Interviewer: What is the target?

Designer: A DUF995 domain-containing protein from Hyphomicrobiales. The site spans helix, strands and loops, and faces a 66-residue minibinder. All structures and binding effects here come from computation, not measurement.

Interviewer: The target reads: MSMLQKMFLAVVLTGGIATAASAAGTNEPAGIETAKPMSSAEIYRLYNQNSWMWKAGAGYFSAKARRFTAWSRENGSPSFGTGRWFITETGKLCFNADWHAKTGTATAITCFSHRKKGGLIYQKREPDGEWYVFKSAPAQATDEFAKLRRGDYVRSQLGGIEMSVSKTR

The starting binder, our first incumbent, reads: MLTEEEKRELEREYRRQQRRVRRRGRRNGRSEEKVQEVLEDARDEYEEKKNSGRDLSFKYLLVELE

Predicted complex (target, then binder):
């Protein structure tokens, strides 16, 4: 499940999946208790000038003015986001974006915490997500880390997605 | 938002960062143009943190001068 898919579905799915699956606070990955917050430099290298890819969308972390852009067509529901991203000294990557969907527009700050232990990177969506292994040691093609791709995979999609969001039929 | 004490501490942190940027640029032989670009980015981040009160960092910008 991609980052933006998790973001849109997490409002709905956290309520539903949290009831069924995330009673699984007992499912924390091994080693998380001794993992340390990633430094701001490490998080910057991880995201800067990269897109975070998912099945039906992407988010882009521009170096220029910390711009953040994103698009999604998850479940046939078009949406896009525009704003700025930022990093904390406590291990968080955040974006403060305006989100546009057929159902309306909303501004939200979304944050992901990162911890590191050896070659492992753990991630959690704030405030109530669960820790998981974002990058394995050695890295695996199935890691969420493998969905970070150099370049802007959002710009070419924004025109079409914006038209889809504004059409009422 | 930030208290006046927090604003003063932020300004001191920002001035320290400016010094680090210039020093690393010299140490690693970076062009004046690149150093100025990073200084401008640091200013933008400092202003955003000052005006918003968000817990955002600008220390990572030293990466651009490695």
């Amino acid at each position: 499940m991609s980052m933006l898919q998790k973001m849109f579905l997490a409002v709905v799915l956290t309520g539903g999946i949290a009831t069924a699956a995330s009673a699984a606070g007992t499912n924390e990955p091994a080693g998380i208790e001794t993992a340390k917050p990633m430094s701001s430099a490490e998080i910057y290298r991880l995201y800067n000038q990269n897109s975070w890819m998912w099945k039906a969308g992407a988010g882009y972390f521009s170096a220029k003015a910390r711009r953040f852009t994103a698009w999604s067509r998850e479940n046939g529901s078009p949406s896009f986001g525009t704003g700025r991203w930022f990093i904390t000294e406590t291990g968080k990557l955040c974006f403060n974006a305006d989100w546009h969907a057929k159902t309306g527009t909303a501004t939200a700050i979304t944050c992901f915490s990162h911890r590191k232990k050896g070659g492992l990177i753990y991630q959690k969506r704030e405030p109530d997500g669960e820790w998981y292994v974002f990058k394995s040691a050695p890295a695996q093609a199935t890691d969420e880390f493998a969905k970070l791709r150099r370049g802007d995979y959002v710009r070419s999609q924004l025109g079409g997605i914006e038209m889809s969001v504004s059409k009422t039929r | 938002m930030l208290t006046e004490e927090e604003k003063r501490e932020l300004e001191r942190e920002y001035r320290r960062q400016q010094r680090r940027v210039r020093r690393r640029g010299r140490r690693n032989g970076r062009s004046e143009e690149k150093v100025q670009e990073v200084l401008e980015d640091a200013r933008d981040e400092y202003e955003e943190k000052k005006n918003s009160g968000r817990d955002l960092s600008f220390k990572y910008l030293l990466v651009e001068l490695e």

Y60P replaces a binder helix 3 tyrosine that contacts target Ser40, Tyr44 and Ile87 and hydrogen-bonds to Arg66. Is this variant predicted to be the better binder?

Designer: No, predicted far worse. No reliable bound arrangement emerges, suggesting that this particular interface depends on the tyrosine or cannot accommodate proline.

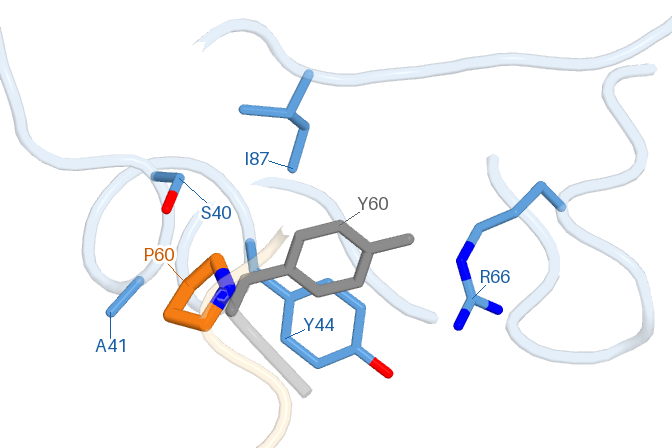
Y60P laid onto the earlier pose, with the old side chain gray, the new orange, and target residues including Tyr44 and Ile87 blue. Throughout, dashed lines are the polar contacts of just the one model drawn; the text follows the consensus of the predictions, so the two can differ.

Interviewer: R54I changes a loop contact with target Phe86, Y60H replaces that same tyrosine, and E64Q alters a hydrogen-bond partner of target Tyr44. Do they favour or disfavour binding?

Designer: They strongly disfavour predicted binding. Binder Ile54 still meets target Phe86, but His60 reaches only target Tyr44, which binder Gln64 merely grazes. Thinner helix 3 contact probably hurts.

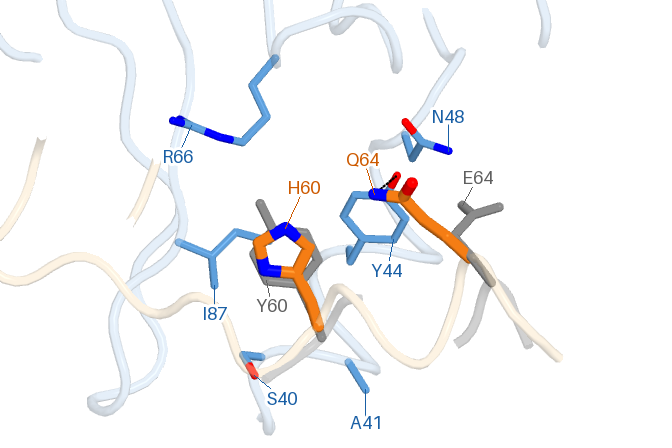
Y60H and E64Q near target Tyr44, Arg66 and Ile87.

Interviewer: E45L removes a salt bridge to target Arg66, while R54I and L56I change contacts with target Phe86. Would they tighten or loosen the grip?

Designer: Tighten it, as modelled, giving a new incumbent. Both isoleucines lie against target Phe86, and binder Leu45 against target Arg66. Nonpolar cover may suit this patch, though no single change can take credit.

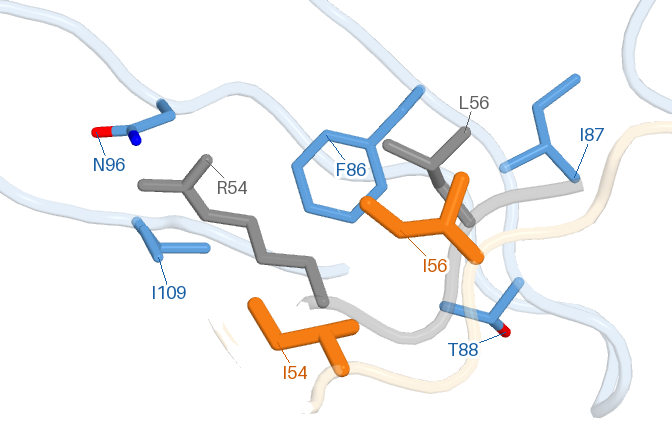
L56I and R54I around target Phe86.

Interviewer: E48R replaces a helix 2 glutamate now skimming target Arg66 and Phe86. Is it predicted to strengthen or weaken binding?

Designer: Predicted to strengthen it, so it stays. The arginine rests against target Arg84 despite nearby positive charges. A new salt bridge from binder Asp44 to target Arg66 may compensate.

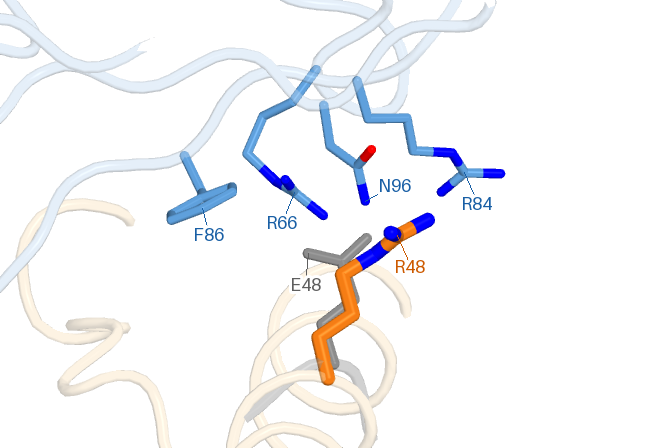
E48R beside target Arg66 and Arg84.

Interviewer: D41E lengthens a salt-bridge partner of target Arg66, R48E reverses the charge beside target Arg84, and I56Q alters a contact with target Phe86. Is this a better binder?

Designer: No, predicted worse. Both glutamates form salt bridges, but binder Asp55 loses hydrogen bonds to the target backbone. Polar glutamine may also suit the aromatic ring poorly.

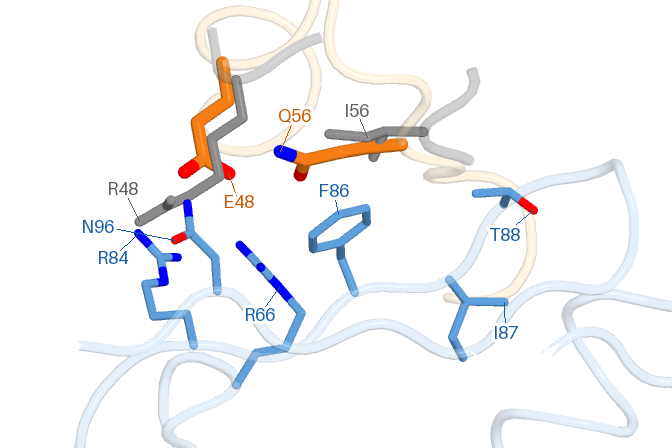
R48E and I56Q near target Arg84 and Phe86.

Interviewer: D41T, D44G and E66K remove acids paired with target Arg66, Arg84 and Arg45. Comment on whether that favours binding.

Designer: It heavily disfavours computed binding, leaving no dependable pose. Lost charge pairing and a helix-loosening glycine are plausible causes.

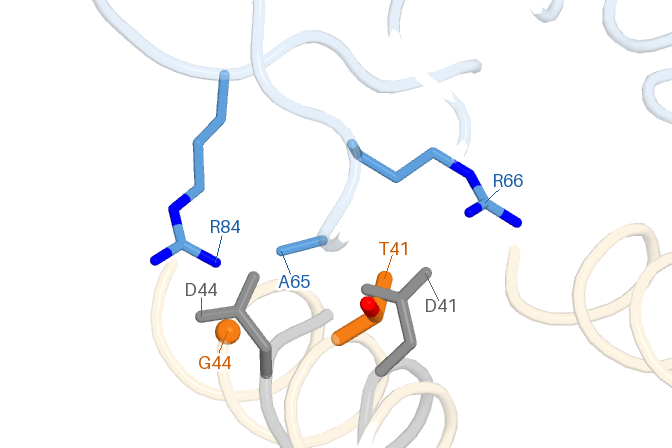
D41T and D44G with target Ala65, Arg66 and Arg84.

Interviewer: R48E changes the arginine against target Arg84, S52T a serine without steady contacts, and Y60P the tyrosine against target Ser40, Tyr44, Arg66 and Ile87. Tighter or looser?

Designer: Tighter, by prediction, and all three carry forward. Binder Glu48 meets target Phe86 and hydrogen-bonds to Asn96 there. The threonine hardly engages, and the proline sits against target Ser40 and Tyr44. Proline's effect evidently depends on its surroundings.

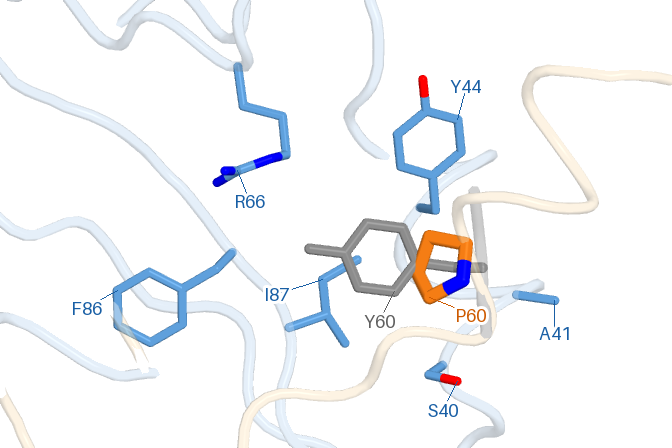
Y60P near target Ser40 and Tyr44.

Interviewer: L45F enlarges a contact with target Arg66, E48K replaces the partner of target Phe86 and Asn96, and K59A removes a salt bridge to target Glu89. Stronger or weaker?

Designer: Predicted much weaker. The phenylalanine keeps its contact, but the lysine and alanine scarcely reach the target. The lost polar links may be responsible.

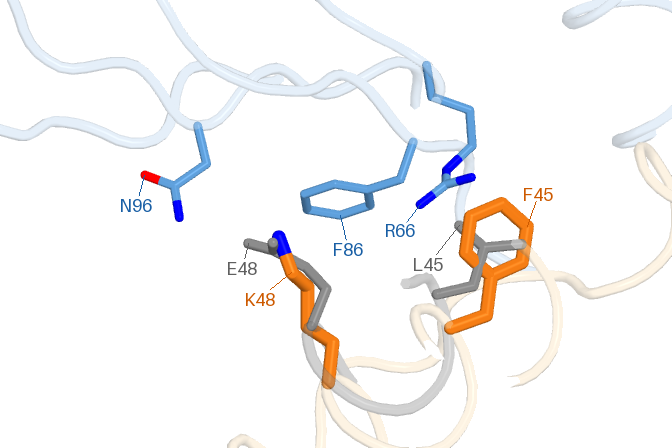
E48K and L45F with target Arg66, Phe86 and Asn96.

Interviewer: D41N neutralises an aspartate paired with target Arg66. Is it the better binder?

Designer: No, predicted comparable, and the incumbent stays. Asparagine only brushes that target loop, so this salt bridge seems dispensable.

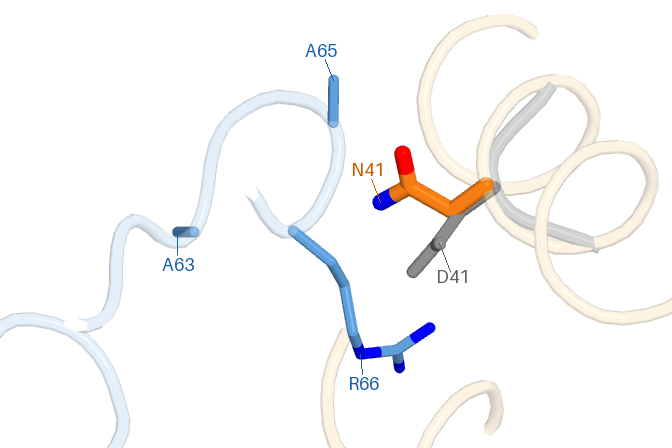
D41N near target Ala63, Ala65 and Arg66.

Interviewer: D44V replaces a helix 2 aspartate salt-bridged to target Arg84. Does it favour or disfavour binding?

Designer: It favours predicted binding and is kept. Valine nestles against target Ala65 and Arg84, binder Asp41 hydrogen-bonds to the target backbone, and binder Leu45 reaches target Phe86. Closer seating of the helix probably outweighs the lost charge pair.

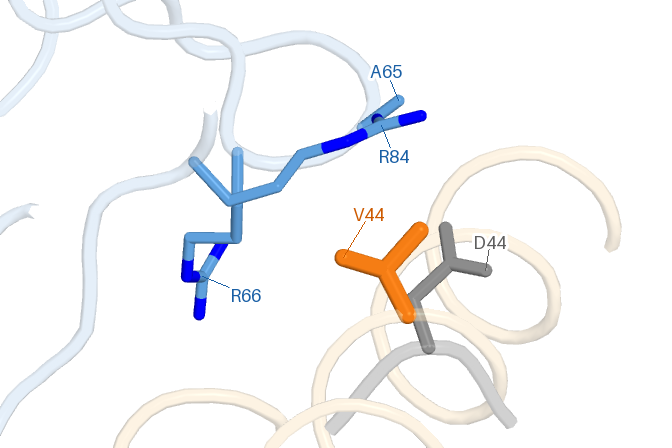
D44V beside target Ala65 and Arg84.

Interviewer: E48D shortens the partner of target Asn96, D55R changes a backbone partner of target Glu89, and P60W adds bulk against target Ser40 and Tyr44. Would the grip tighten?

Designer: It is expected to loosen greatly. Tryptophan reaches further and arginine pairs with target Glu89, but aspartate loses the hydrogen bond. Other helix 2 contacts vanish too, perhaps outweighing the gains.

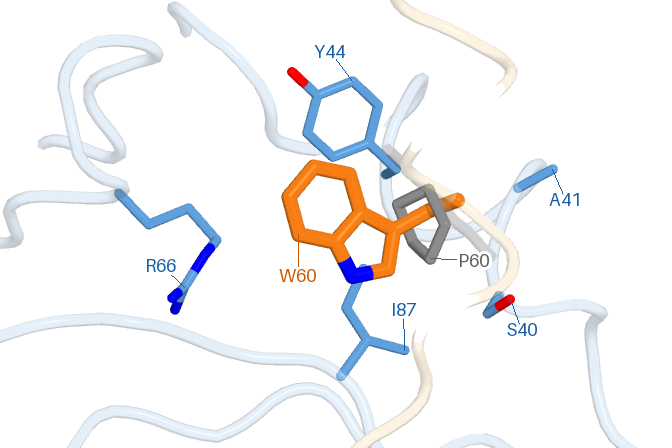
P60W with target Tyr44, Arg66 and Ile87.

Interviewer: D55S alone changes that loop residue bonded to target Glu89. Does it strengthen or weaken binding?

Designer: Neither; predicted binding stays about the same, so it isn't kept. The backbone hydrogen bond survives, presumably needing no particular side chain.

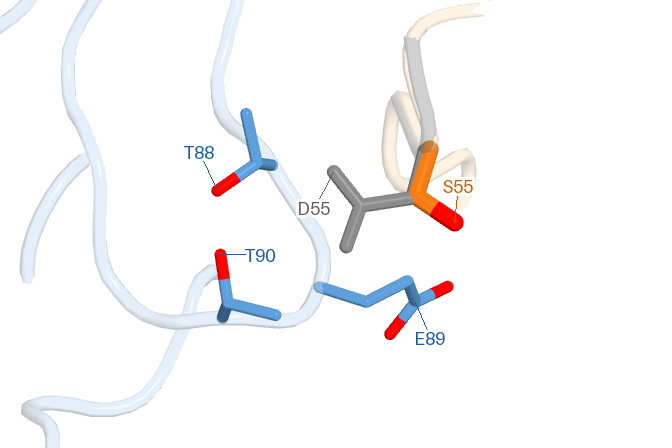
D55S near target Thr88, Glu89 and Thr90.

Interviewer: E66L removes the binder's terminal salt bridge to target Arg45. Is this variant better?

Designer: No, predicted comparable, leaving the incumbent in place. Leucine makes only glancing contact, suggesting that bridge contributes little.

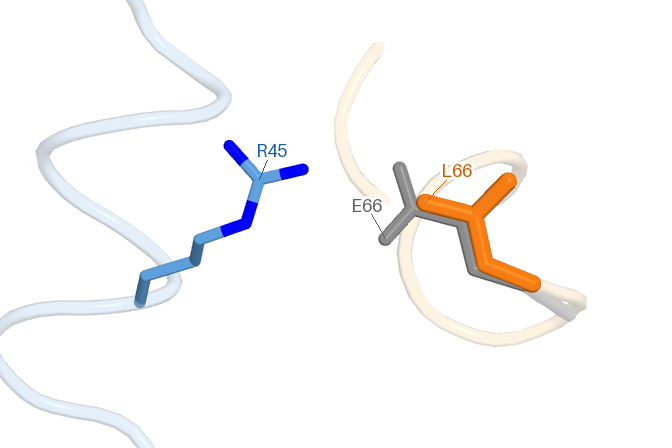
E66L beside target Arg45.

Interviewer: D41E alters the partner of target Ala65 and Arg66, I56L a contact with target Phe86, and S57R a serine hydrogen-bonded to target Ser40, Ile87 and Glu89. Favourable or unfavourable?

Designer: Very unfavourable in the prediction, with no trustworthy pose. Arginine might crowd the serine's niche, but its effect isn't isolated.

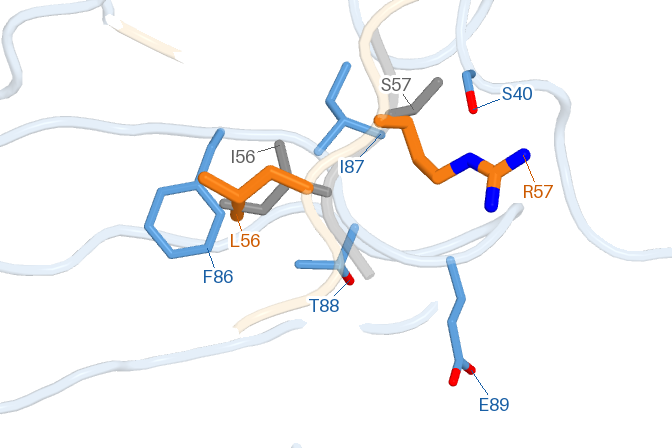
S57R and I56L with target Ser40, Phe86 and Glu89.

Interviewer: D55S and S57K change loop partners of target Glu89, while E64D shortens an acid touching target Tyr44 and Arg66. Would they tighten or loosen the grip?

Designer: Loosen it sharply, as computed. Backbone pairing persists and the new aspartate adds hydrogen bonds, but lysine loses the serine's bonds to target Ser40 and Glu89. Binder Lys59 also loses its salt bridge. Those losses likely matter.

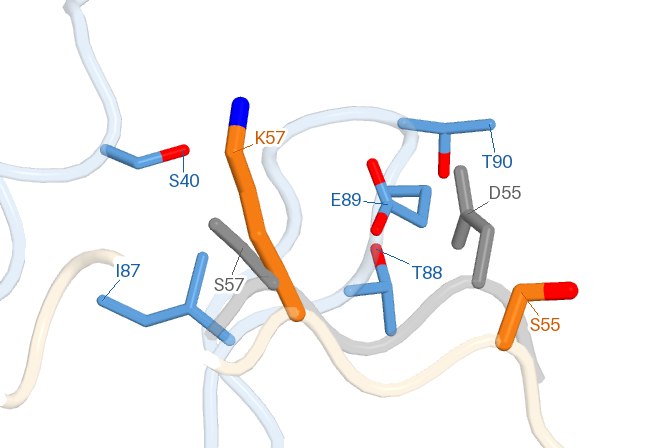
S57K and D55S near target Ser40, Ile87 and Glu89.

Interviewer: L45Y and I56V change two contacts with target Phe86, and F58H a residue grazing target Glu89. Do they strengthen or weaken binding?

Designer: Predicted to weaken it greatly. Without a credible pose, a disturbed fit around target Phe86 is only a guess.

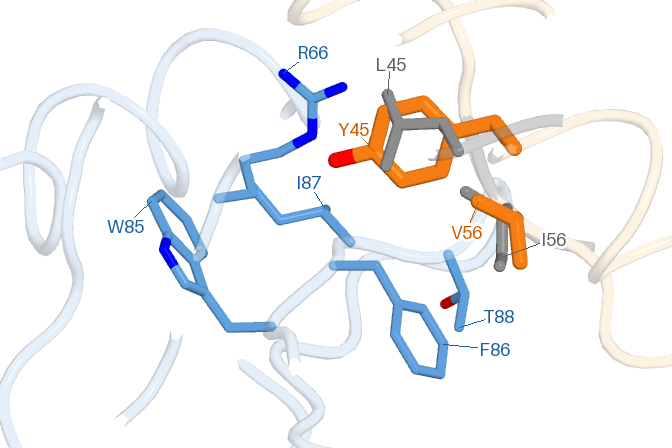
L45Y and I56V with target Arg66 and Phe86.

Interviewer: P60Y restores tyrosine where proline meets target Ser40 and Tyr44. Is it the better binder here?

Designer: No, predicted far worse. The ring adds target Arg66 and Ile87, but binder helix 2 loses contacts with target Ala65 and Phe86, as in the tryptophan variant. Bulk here may now unseat that helix.

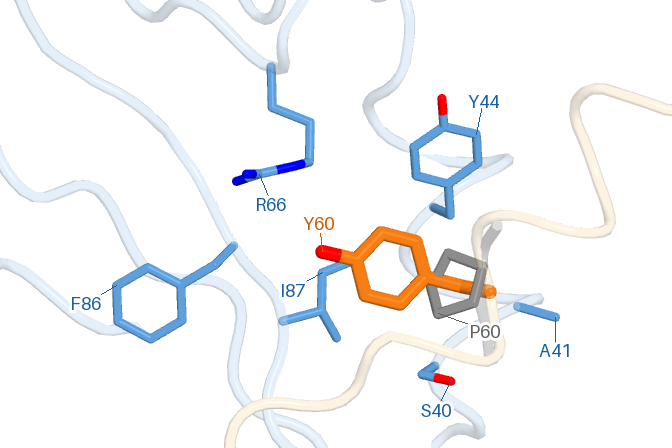
P60Y near target Tyr44, Arg66 and Ile87.

Interviewer: Which design comes out best overall?

Designer: The one carrying D44V, L45 in place of glutamate (E45L), S52T, R54I, L56I and Y60P, predicted to bind far better than the start, with a confidently modelled interface. It reads: MLTEEEKRELEREYRRQQRRVRRRGRRNGRSEEKVQEVLEDARVLYEEKKNTGIDISFKPLLVELE

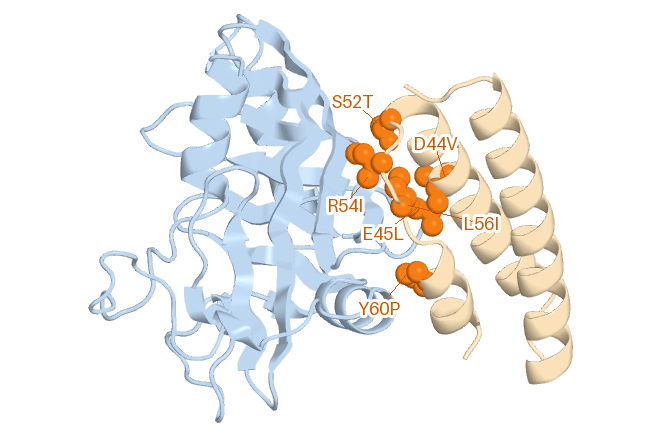
The final complex, with the target pale blue, the binder pale orange and changed side chains as orange spheres.

Interviewer: What does this target want from a binder?

Designer: The predictions favour medium-sized nonpolar side chains: binder Leu45, Ile54 and Ile56 around target Phe86, and binder Val44 against target Ala65 and Arg84. They also favour binder Glu48 reaching target Asn96, and a loop paired to the target backbone with a small hydrogen-bonding serine at binder position 57. Binder Pro60, Val63 and Glu64 cover target Tyr44.

The salt bridges from binder Asp41 and Glu66 each look expendable, though stripping several acids together fares badly. Variants with long basic residues at binder position 57 are disfavoured, as are large rings at position 60 once helix 2 is closely seated, even though those rings touch more of the target.